The target was the lysozyme inhibitor LprI-like N-terminal domain-containing protein from Pseudoxanthomonas dokdonensis.

Target sequence: MLPSTTVYSNDYNACLQAEDGTQDAIIQCQQAETKSQDARLNSAYKALIEKLPGEKQHQLRDTQRLWIKYRDAKCDFVPVYRGDQPDNSKAVADCLLQMTAERAQALELLLQVLP

Starting minibinder sequence: DEESFIEDIKIAFIVGQKLIDEGKMTGKEAKLVVAFELTRILQGESKWPKLLEDPENKKLYEAAQKIVKEVFQ

A model of the two together, with the target as the first chain:
Amino acid sequence: MLPSTTVYSNDYNACLQAEDGTQDAIIQCQQAETKSQDARLNSAYKALIEKLPGEKQHQLRDTQRLWIKYRDAKCDFVPVYRGDQPDNSKAVADCLLQMTAERAQALELLLQVLP
Amino acid sequence: DEESFIEDIKIAFIVGQKLIDEGKMTGKEAKLVVAFELTRILQGESKWPKLLEDPENKKLYEAAQKIVKEVFQ
């Protein structure tokens, strides 16, 4: 499957359609979808570990640990970069969702191109 | 999306340095993870060539290319 920029679940779309438009309600949808994307990421990661030879497994484990630290630091930096904005909590939740979904997709693409 | 190309490069450098300063990564580790991020960001360069007409943007872009080259070449 060719990647799109993001692939979010039908539950996420339904959550956004049902919510009352408040920032807290949108963040709850984002956080729930981030958990779904984390599960998607971990499934791809596990499949890759099982297919890769030992040295490549080590490299993937190391880069995944570094990526997690980087994601958290980047998304914590969002309010600093944006300044004092009333929707910073939503922007942080969006950053976590987007980065997690993009990483899941990247690992799935790598899995697809392995013999 | 278009405006965020240059901002994403800046953020990658800033976040990488912040992780070093906080003792969460070595310089080598930060350079590696930032190089992966910059590789993804730079894949969009052909979409926004007019942003690179600004000399400050071009300088930042070239610094990003240098990091990616040093890590993966």

All structures and binding effects described here were model predictions, and experiments might show otherwise.

## Candidate 1

I11V+M25Y was predicted to render the binder far less potent than its parent, the best design so far and here the starting sequence. In the binder's first helix, Ile11 had rested against the target's Lys74, Phe77 and Tyr81, and the shorter valine no longer reached Phe77. In the following loop, Tyr25 gained a hydrogen bond to the backbone of target Leu66, but neighbouring Lys24 lost its backbone hydrogen bond to target Lys69.

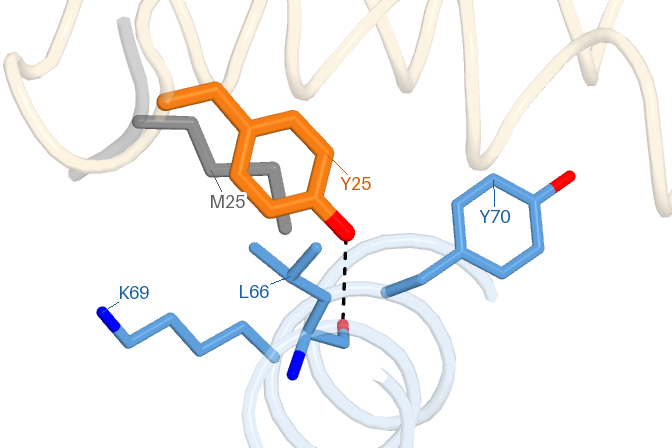
M25Y beside target Leu66, Lys69 and Tyr70, with the old side chain gray, the new one orange and target residues blue. Each close-up shows one of several predicted models, with close polar atoms joined by dashes; the discussion ignores those that don't recur across predictions.

## Candidate 2

The predicted affinity of V33M+E37W marked a decline from the parent. Both replacements lay in the binder's second helix and extended its contacts, Met33 to target Trp67 and Trp37 to target Lys74 and Met99. The extra surface may not have made up for removing a carboxylate near the positively charged Lys74.

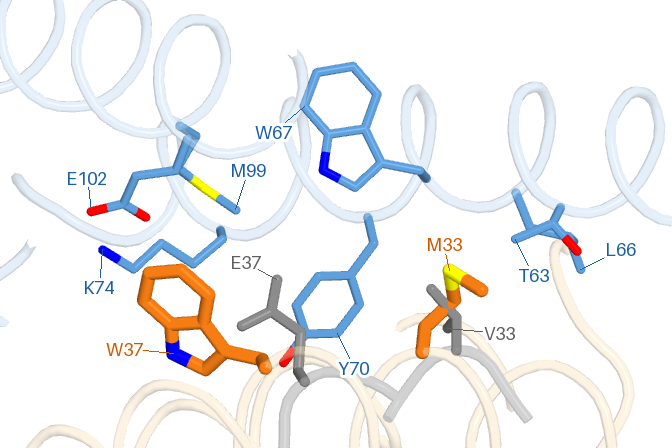
V33M and E37W with target residues including Trp67, Tyr70, Lys74 and Met99.

## Candidate 3

For the E7L+I14L variant, computed affinity stayed about level, and the parent was retained. Binder position 7 had no persistent target contact as either residue. Leu14 lay against target Phe77 just as isoleucine had, consistent with a conservative exchange.

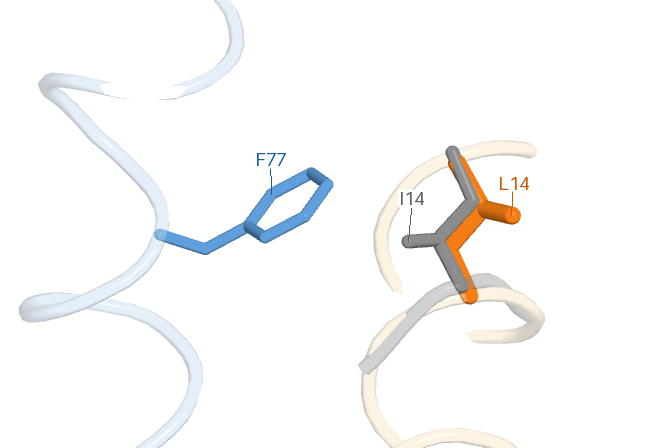
I14L next to target Phe77.

## Candidate 4

With E29F+E37V, affinity was expected to decrease sharply. In the parent's second helix, Glu29 had touched target Leu66 and Glu37 target Tyr70. Both acids became hydrophobic, but the candidate could not be placed reliably on the target, so the structural cause remained uncertain.

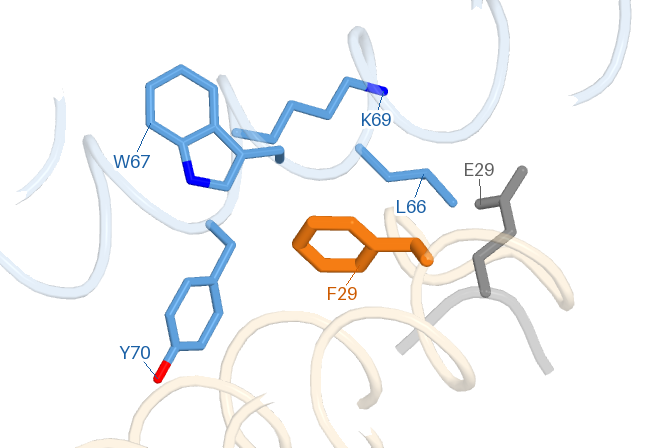
E29F, superimposed on the earlier design's pose, near target Leu66, Trp67, Lys69 and Tyr70.

## Candidate 5

F36Q+E37F rendered the binder less potent in the model. Binder position 36 merely traded a glancing contact with target Thr63 for one with Arg103, while Phe37 spread across the target's Trp67, Tyr70 and Met99. As with tryptophan, an aromatic ring at 37 accompanied broader contact yet a poorer result, suggesting that bulk was not what this site needed.

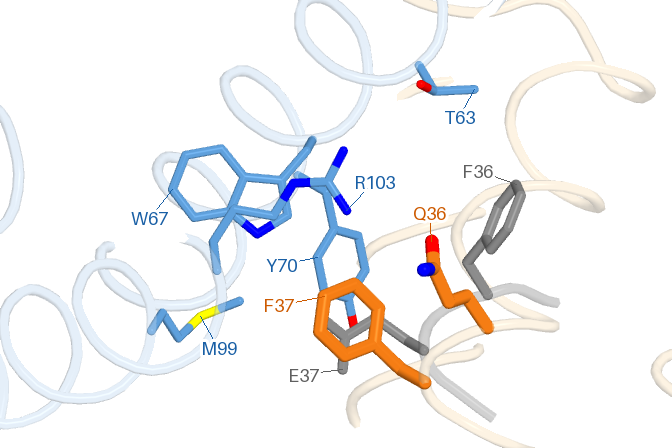
E37F and F36Q with target Thr63, Trp67, Tyr70, Met99 and Arg103.

## Candidate 6

E37D+G44R brought an improvement in predicted affinity and became the new parent. Where the binder's Glu37 had only leaned on target Tyr70, Asp37 also hydrogen-bonded to it and formed a salt bridge with target Lys74. The shorter acid apparently placed its charge better. Further along the helix, Arg44 gave a hydrogen bond to target Gln98, which glycine had not engaged, and binder Asp8 also paired with Lys74. The share of each replacement could not be separated.

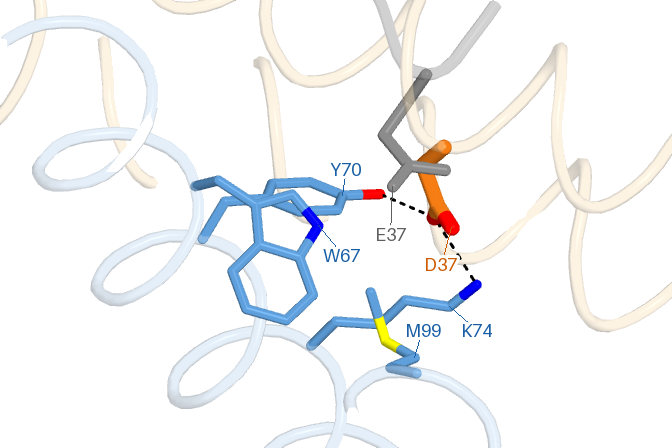
E37D among target Trp67, Tyr70, Lys74 and Met99.

## Candidate 7

For the A12G+E29L variant, modelled affinity fell far below the parent's. Binder position 12 still only grazed the target, and Leu29 kept the contact with target Leu66, but the binder's loop lost its hold on target Lys69. Glycine may have destabilized the first helix, or position 29 may have needed a polar side chain.

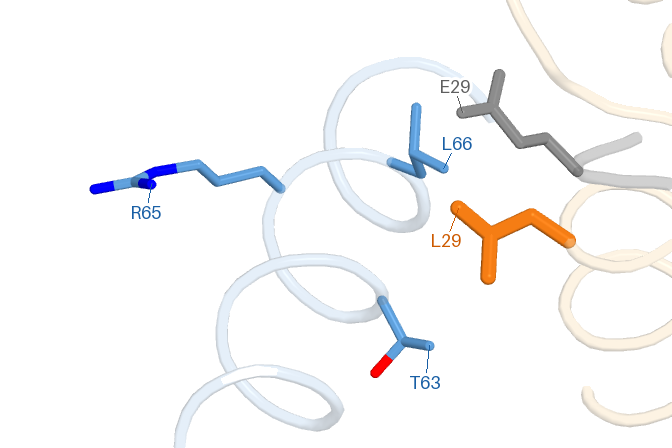
E29L near target Thr63, Arg65 and Leu66.

## Candidate 8

With K18Y+M25R, affinity was expected to decrease. The binder's Met25 had nestled against the target's Leu66, Lys69 and Tyr70, whereas arginine made no lasting contact, and Tyr18 gave up a light touch on target Phe77. A charged group probably suited this largely nonpolar loop contact less well than methionine.

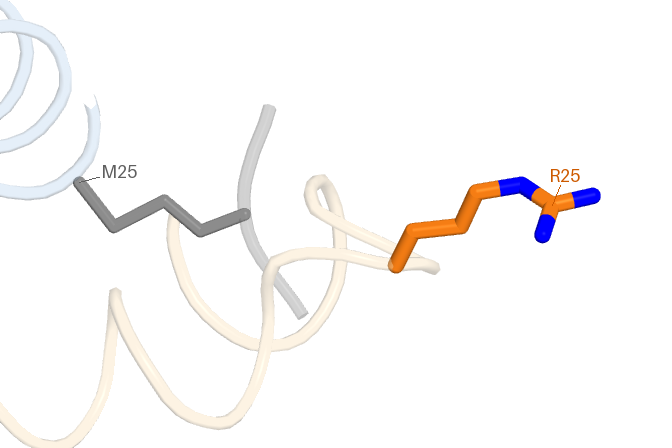
M25R, with the old binder superimposed on the new pose and no target residue near enough to draw.

## Candidate 9

E29R+E45L left the binder's predicted potency essentially unchanged, and the parent stood. Arg29 stayed against target Leu66 and added a salt bridge to target Asp62, while binder position 45 remained out of contact. Position 29 thus seemed to tolerate either charge, although the new ion pair brought no evident gain.

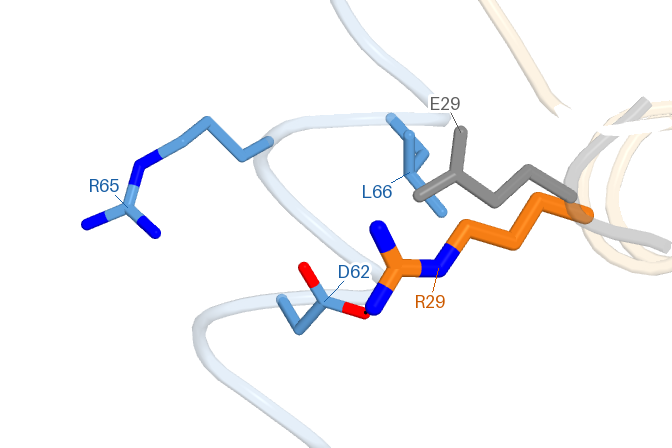
E29R with target Asp62, Arg65 and Leu66.

## Candidate 10

The computed affinity of I14P+E45R showed no real departure from the parent, which was kept. Pro14 retained target Phe77 but lost Tyr81, the binder's loop released target Lys69, and Arg45 made no sustained contact. Proline usually strains a helix, and the contacts did not explain why these losses were tolerated.

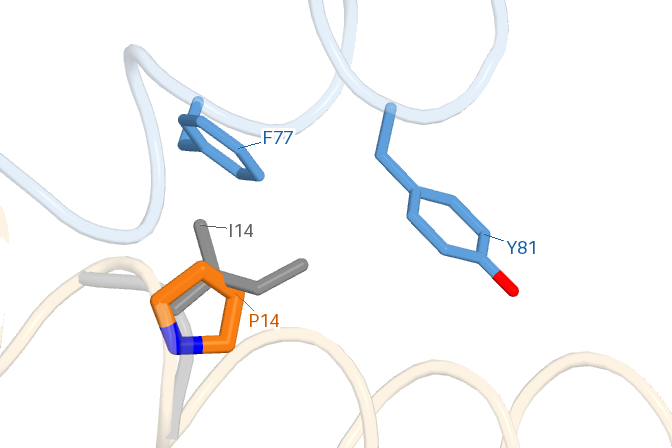
I14P facing target Phe77 and Tyr81.

## Candidate 11

For the I14W+R40Y variant, predicted affinity fell. Trp14 touched target Phe77 but not Tyr81, a loss already tolerated with proline. In the binder's second helix, Tyr40 exchanged arginine's salt bridge with target Glu102 for a hydrogen bond to that residue's backbone. Binder Asp8 also lost its salt bridge to target Lys74, perhaps because the bulky rings shifted the fit.

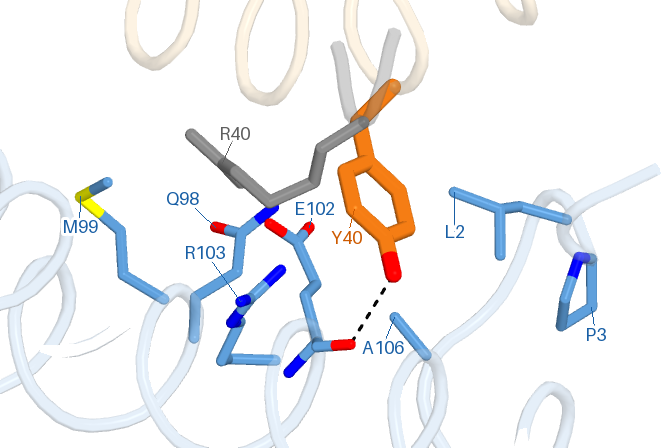
R40Y with target residues including Gln98, Met99, Glu102 and Arg103.

## Candidate 12

With K10M+I11W, affinity was expected to decrease. Met10 sat more firmly on target Tyr81 than lysine had. Trp11 touched target Phe77 and Tyr81 but left Lys74, while binder Ile14 lost Tyr81 and the loop lost target Lys69. Together with the earlier valine, this suggested that isoleucine was well sized for position 11, though neither replacement was tested alone.

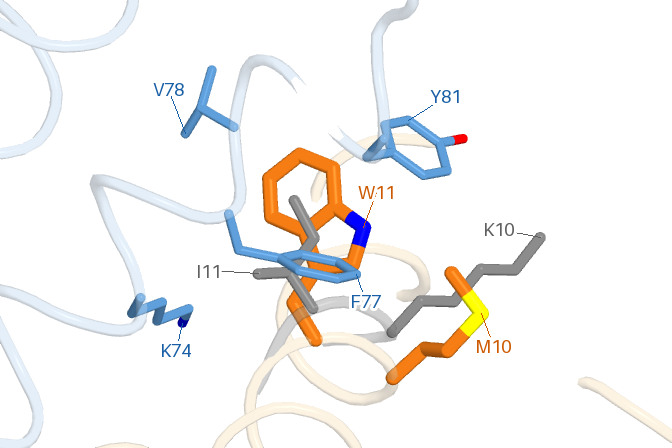
I11W and K10M against target Lys74, Phe77, Val78 and Tyr81.

## Candidate 13

L32A+R44L was predicted to render the binder less potent. In the second helix, Ala32 lost leucine's marginal contact with target Thr63, and Leu44 could not reproduce arginine's hydrogen bond to target Gln98. The result fitted a useful role for Arg44, although shrinking Leu32 might also have loosened the binder's fold.

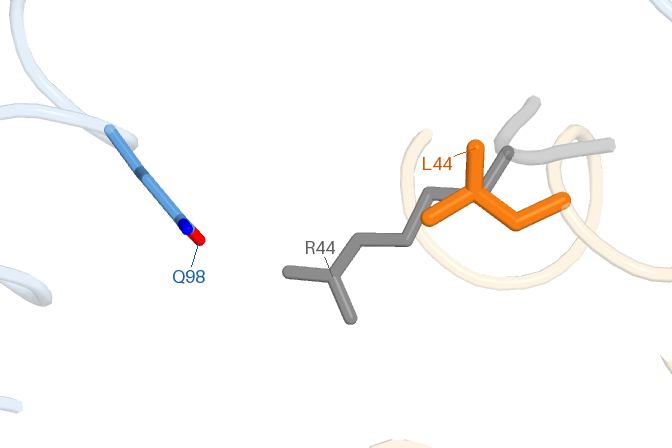
R44L near target Gln98.

## Candidate 14

The modelled affinity of D37E+R40I marked a steep decline from the parent. Glu37 kept the salt bridge with target Lys74 but lost the hydrogen bond to target Tyr70, and Ile40 lost contact with target Glu102 altogether. Binder Asp8 also let go of Lys74. Side-chain length, as well as charge, appeared to matter at 37, but Ile40 could have shared the blame.

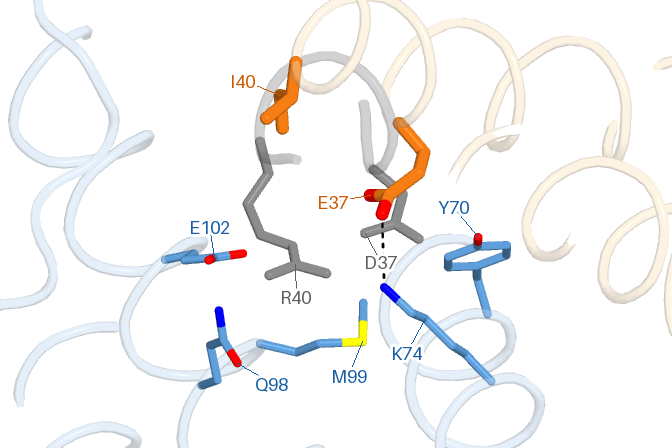
D37E and R40I with target Tyr70, Lys74, Gln98, Met99 and Glu102.

## Candidate 15

For the I14F+D37A variant, predicted affinity fell greatly. Phe14 kept only target Phe77. Ala37 still touched target Tyr70 but could form neither the hydrogen bond nor the salt bridge, and binder Asp8 again parted from target Lys74. Since position 14 had accepted other replacements, the missing carboxylate was the likelier cause.

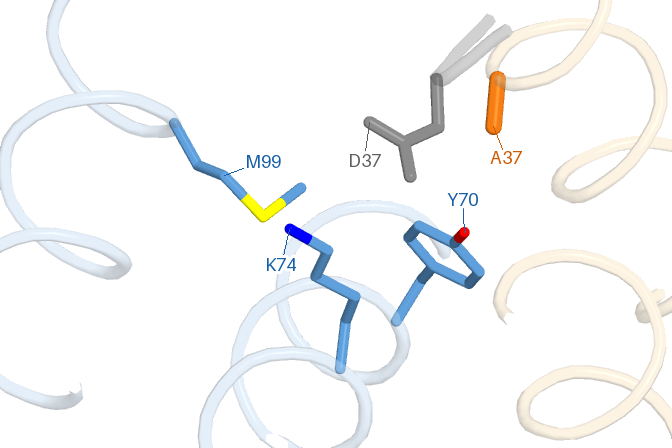
D37A beside target Tyr70, Lys74 and Met99.

## Candidate 16

With E29M+D37F, affinity was expected to decrease sharply. No trustworthy arrangement of the complex emerged, so the new contacts were unknown. The candidate had removed both the binder's acid beside target Leu66 and the aspartate linking target Tyr70 and Lys74, extending the poor showing of hydrophobic residues at these positions.

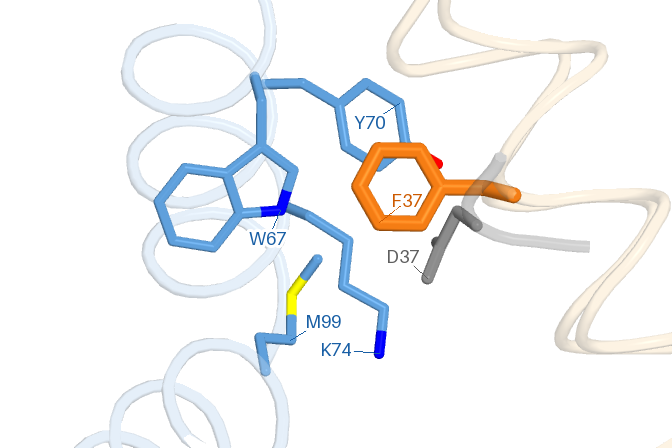
D37F with target Trp67, Tyr70, Lys74 and Met99.

## Candidate 17

A12S+R40N rendered the binder more potent in the model and was carried forward. Binder Ala12 had only brushed target Tyr70, whereas the serine hydroxyl hydrogen-bonded to both Tyr70 and Lys74. Asn40 stayed against target Glu102 without arginine's salt bridge, and removed a positive charge from the vicinity of Lys74. Either replacement might have supplied the gain, which came despite binder Asp37 now lying near the like-charged Glu102.

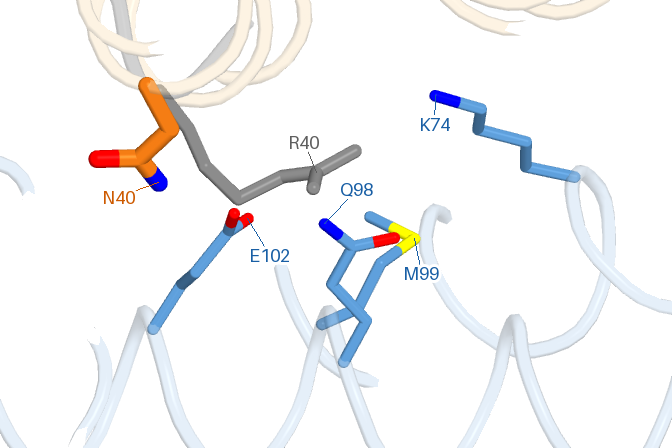
R40N among target Lys74, Gln98, Met99 and Glu102.

## What the predictions favored

The best design was candidate 17, which carried A12S+E37D+R40N+G44R and was predicted to bind far better than the starting sequence, with a confidently modelled interface.

Final sequence: DEESFIEDIKISFIVGQKLIDEGKMTGKEAKLVVAFDLTNILQRESKWPKLLEDPENKKLYEAAQKIVKEVFQ

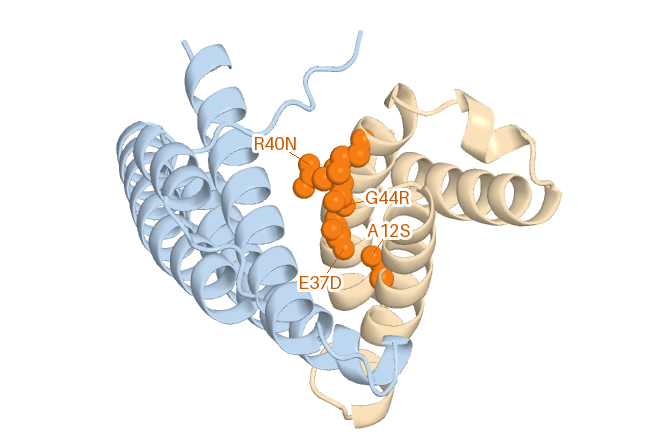
The final complex, with the target pale blue, the binder pale orange and side chains differing from the start as orange spheres.

The predictions favored short polar side chains around the target's Tyr70 and Lys74. The binder's Ser12 and Asp37 each engaged both residues, and Asp8 added a salt bridge to Lys74. Nearby, the preferred combination was a compact, neutral Asn40 and a long, basic Arg44, which in the final complex lay against target Gln98 and paired with Glu102.

Moderately sized hydrophobic residues carried much of the remaining interface. The binder's Ile11, Ile14, Val15 and Leu19 covered the target helix from Tyr70 to Tyr81, while Met25 and Val33 met target Leu66 and Tyr70. Binder positions 14 and 45 allowed some variation, and position 29 accepted either charge.

Although replacements were only tested in pairs, the predictions argued against hydrophobic residues at binder positions 29, 37, 40 and 44, against resizing Ile11, and against tyrosine or arginine in place of Met25. Added aromatic bulk never accompanied a predicted gain, whereas well-placed hydrogen bonds and ion pairs did.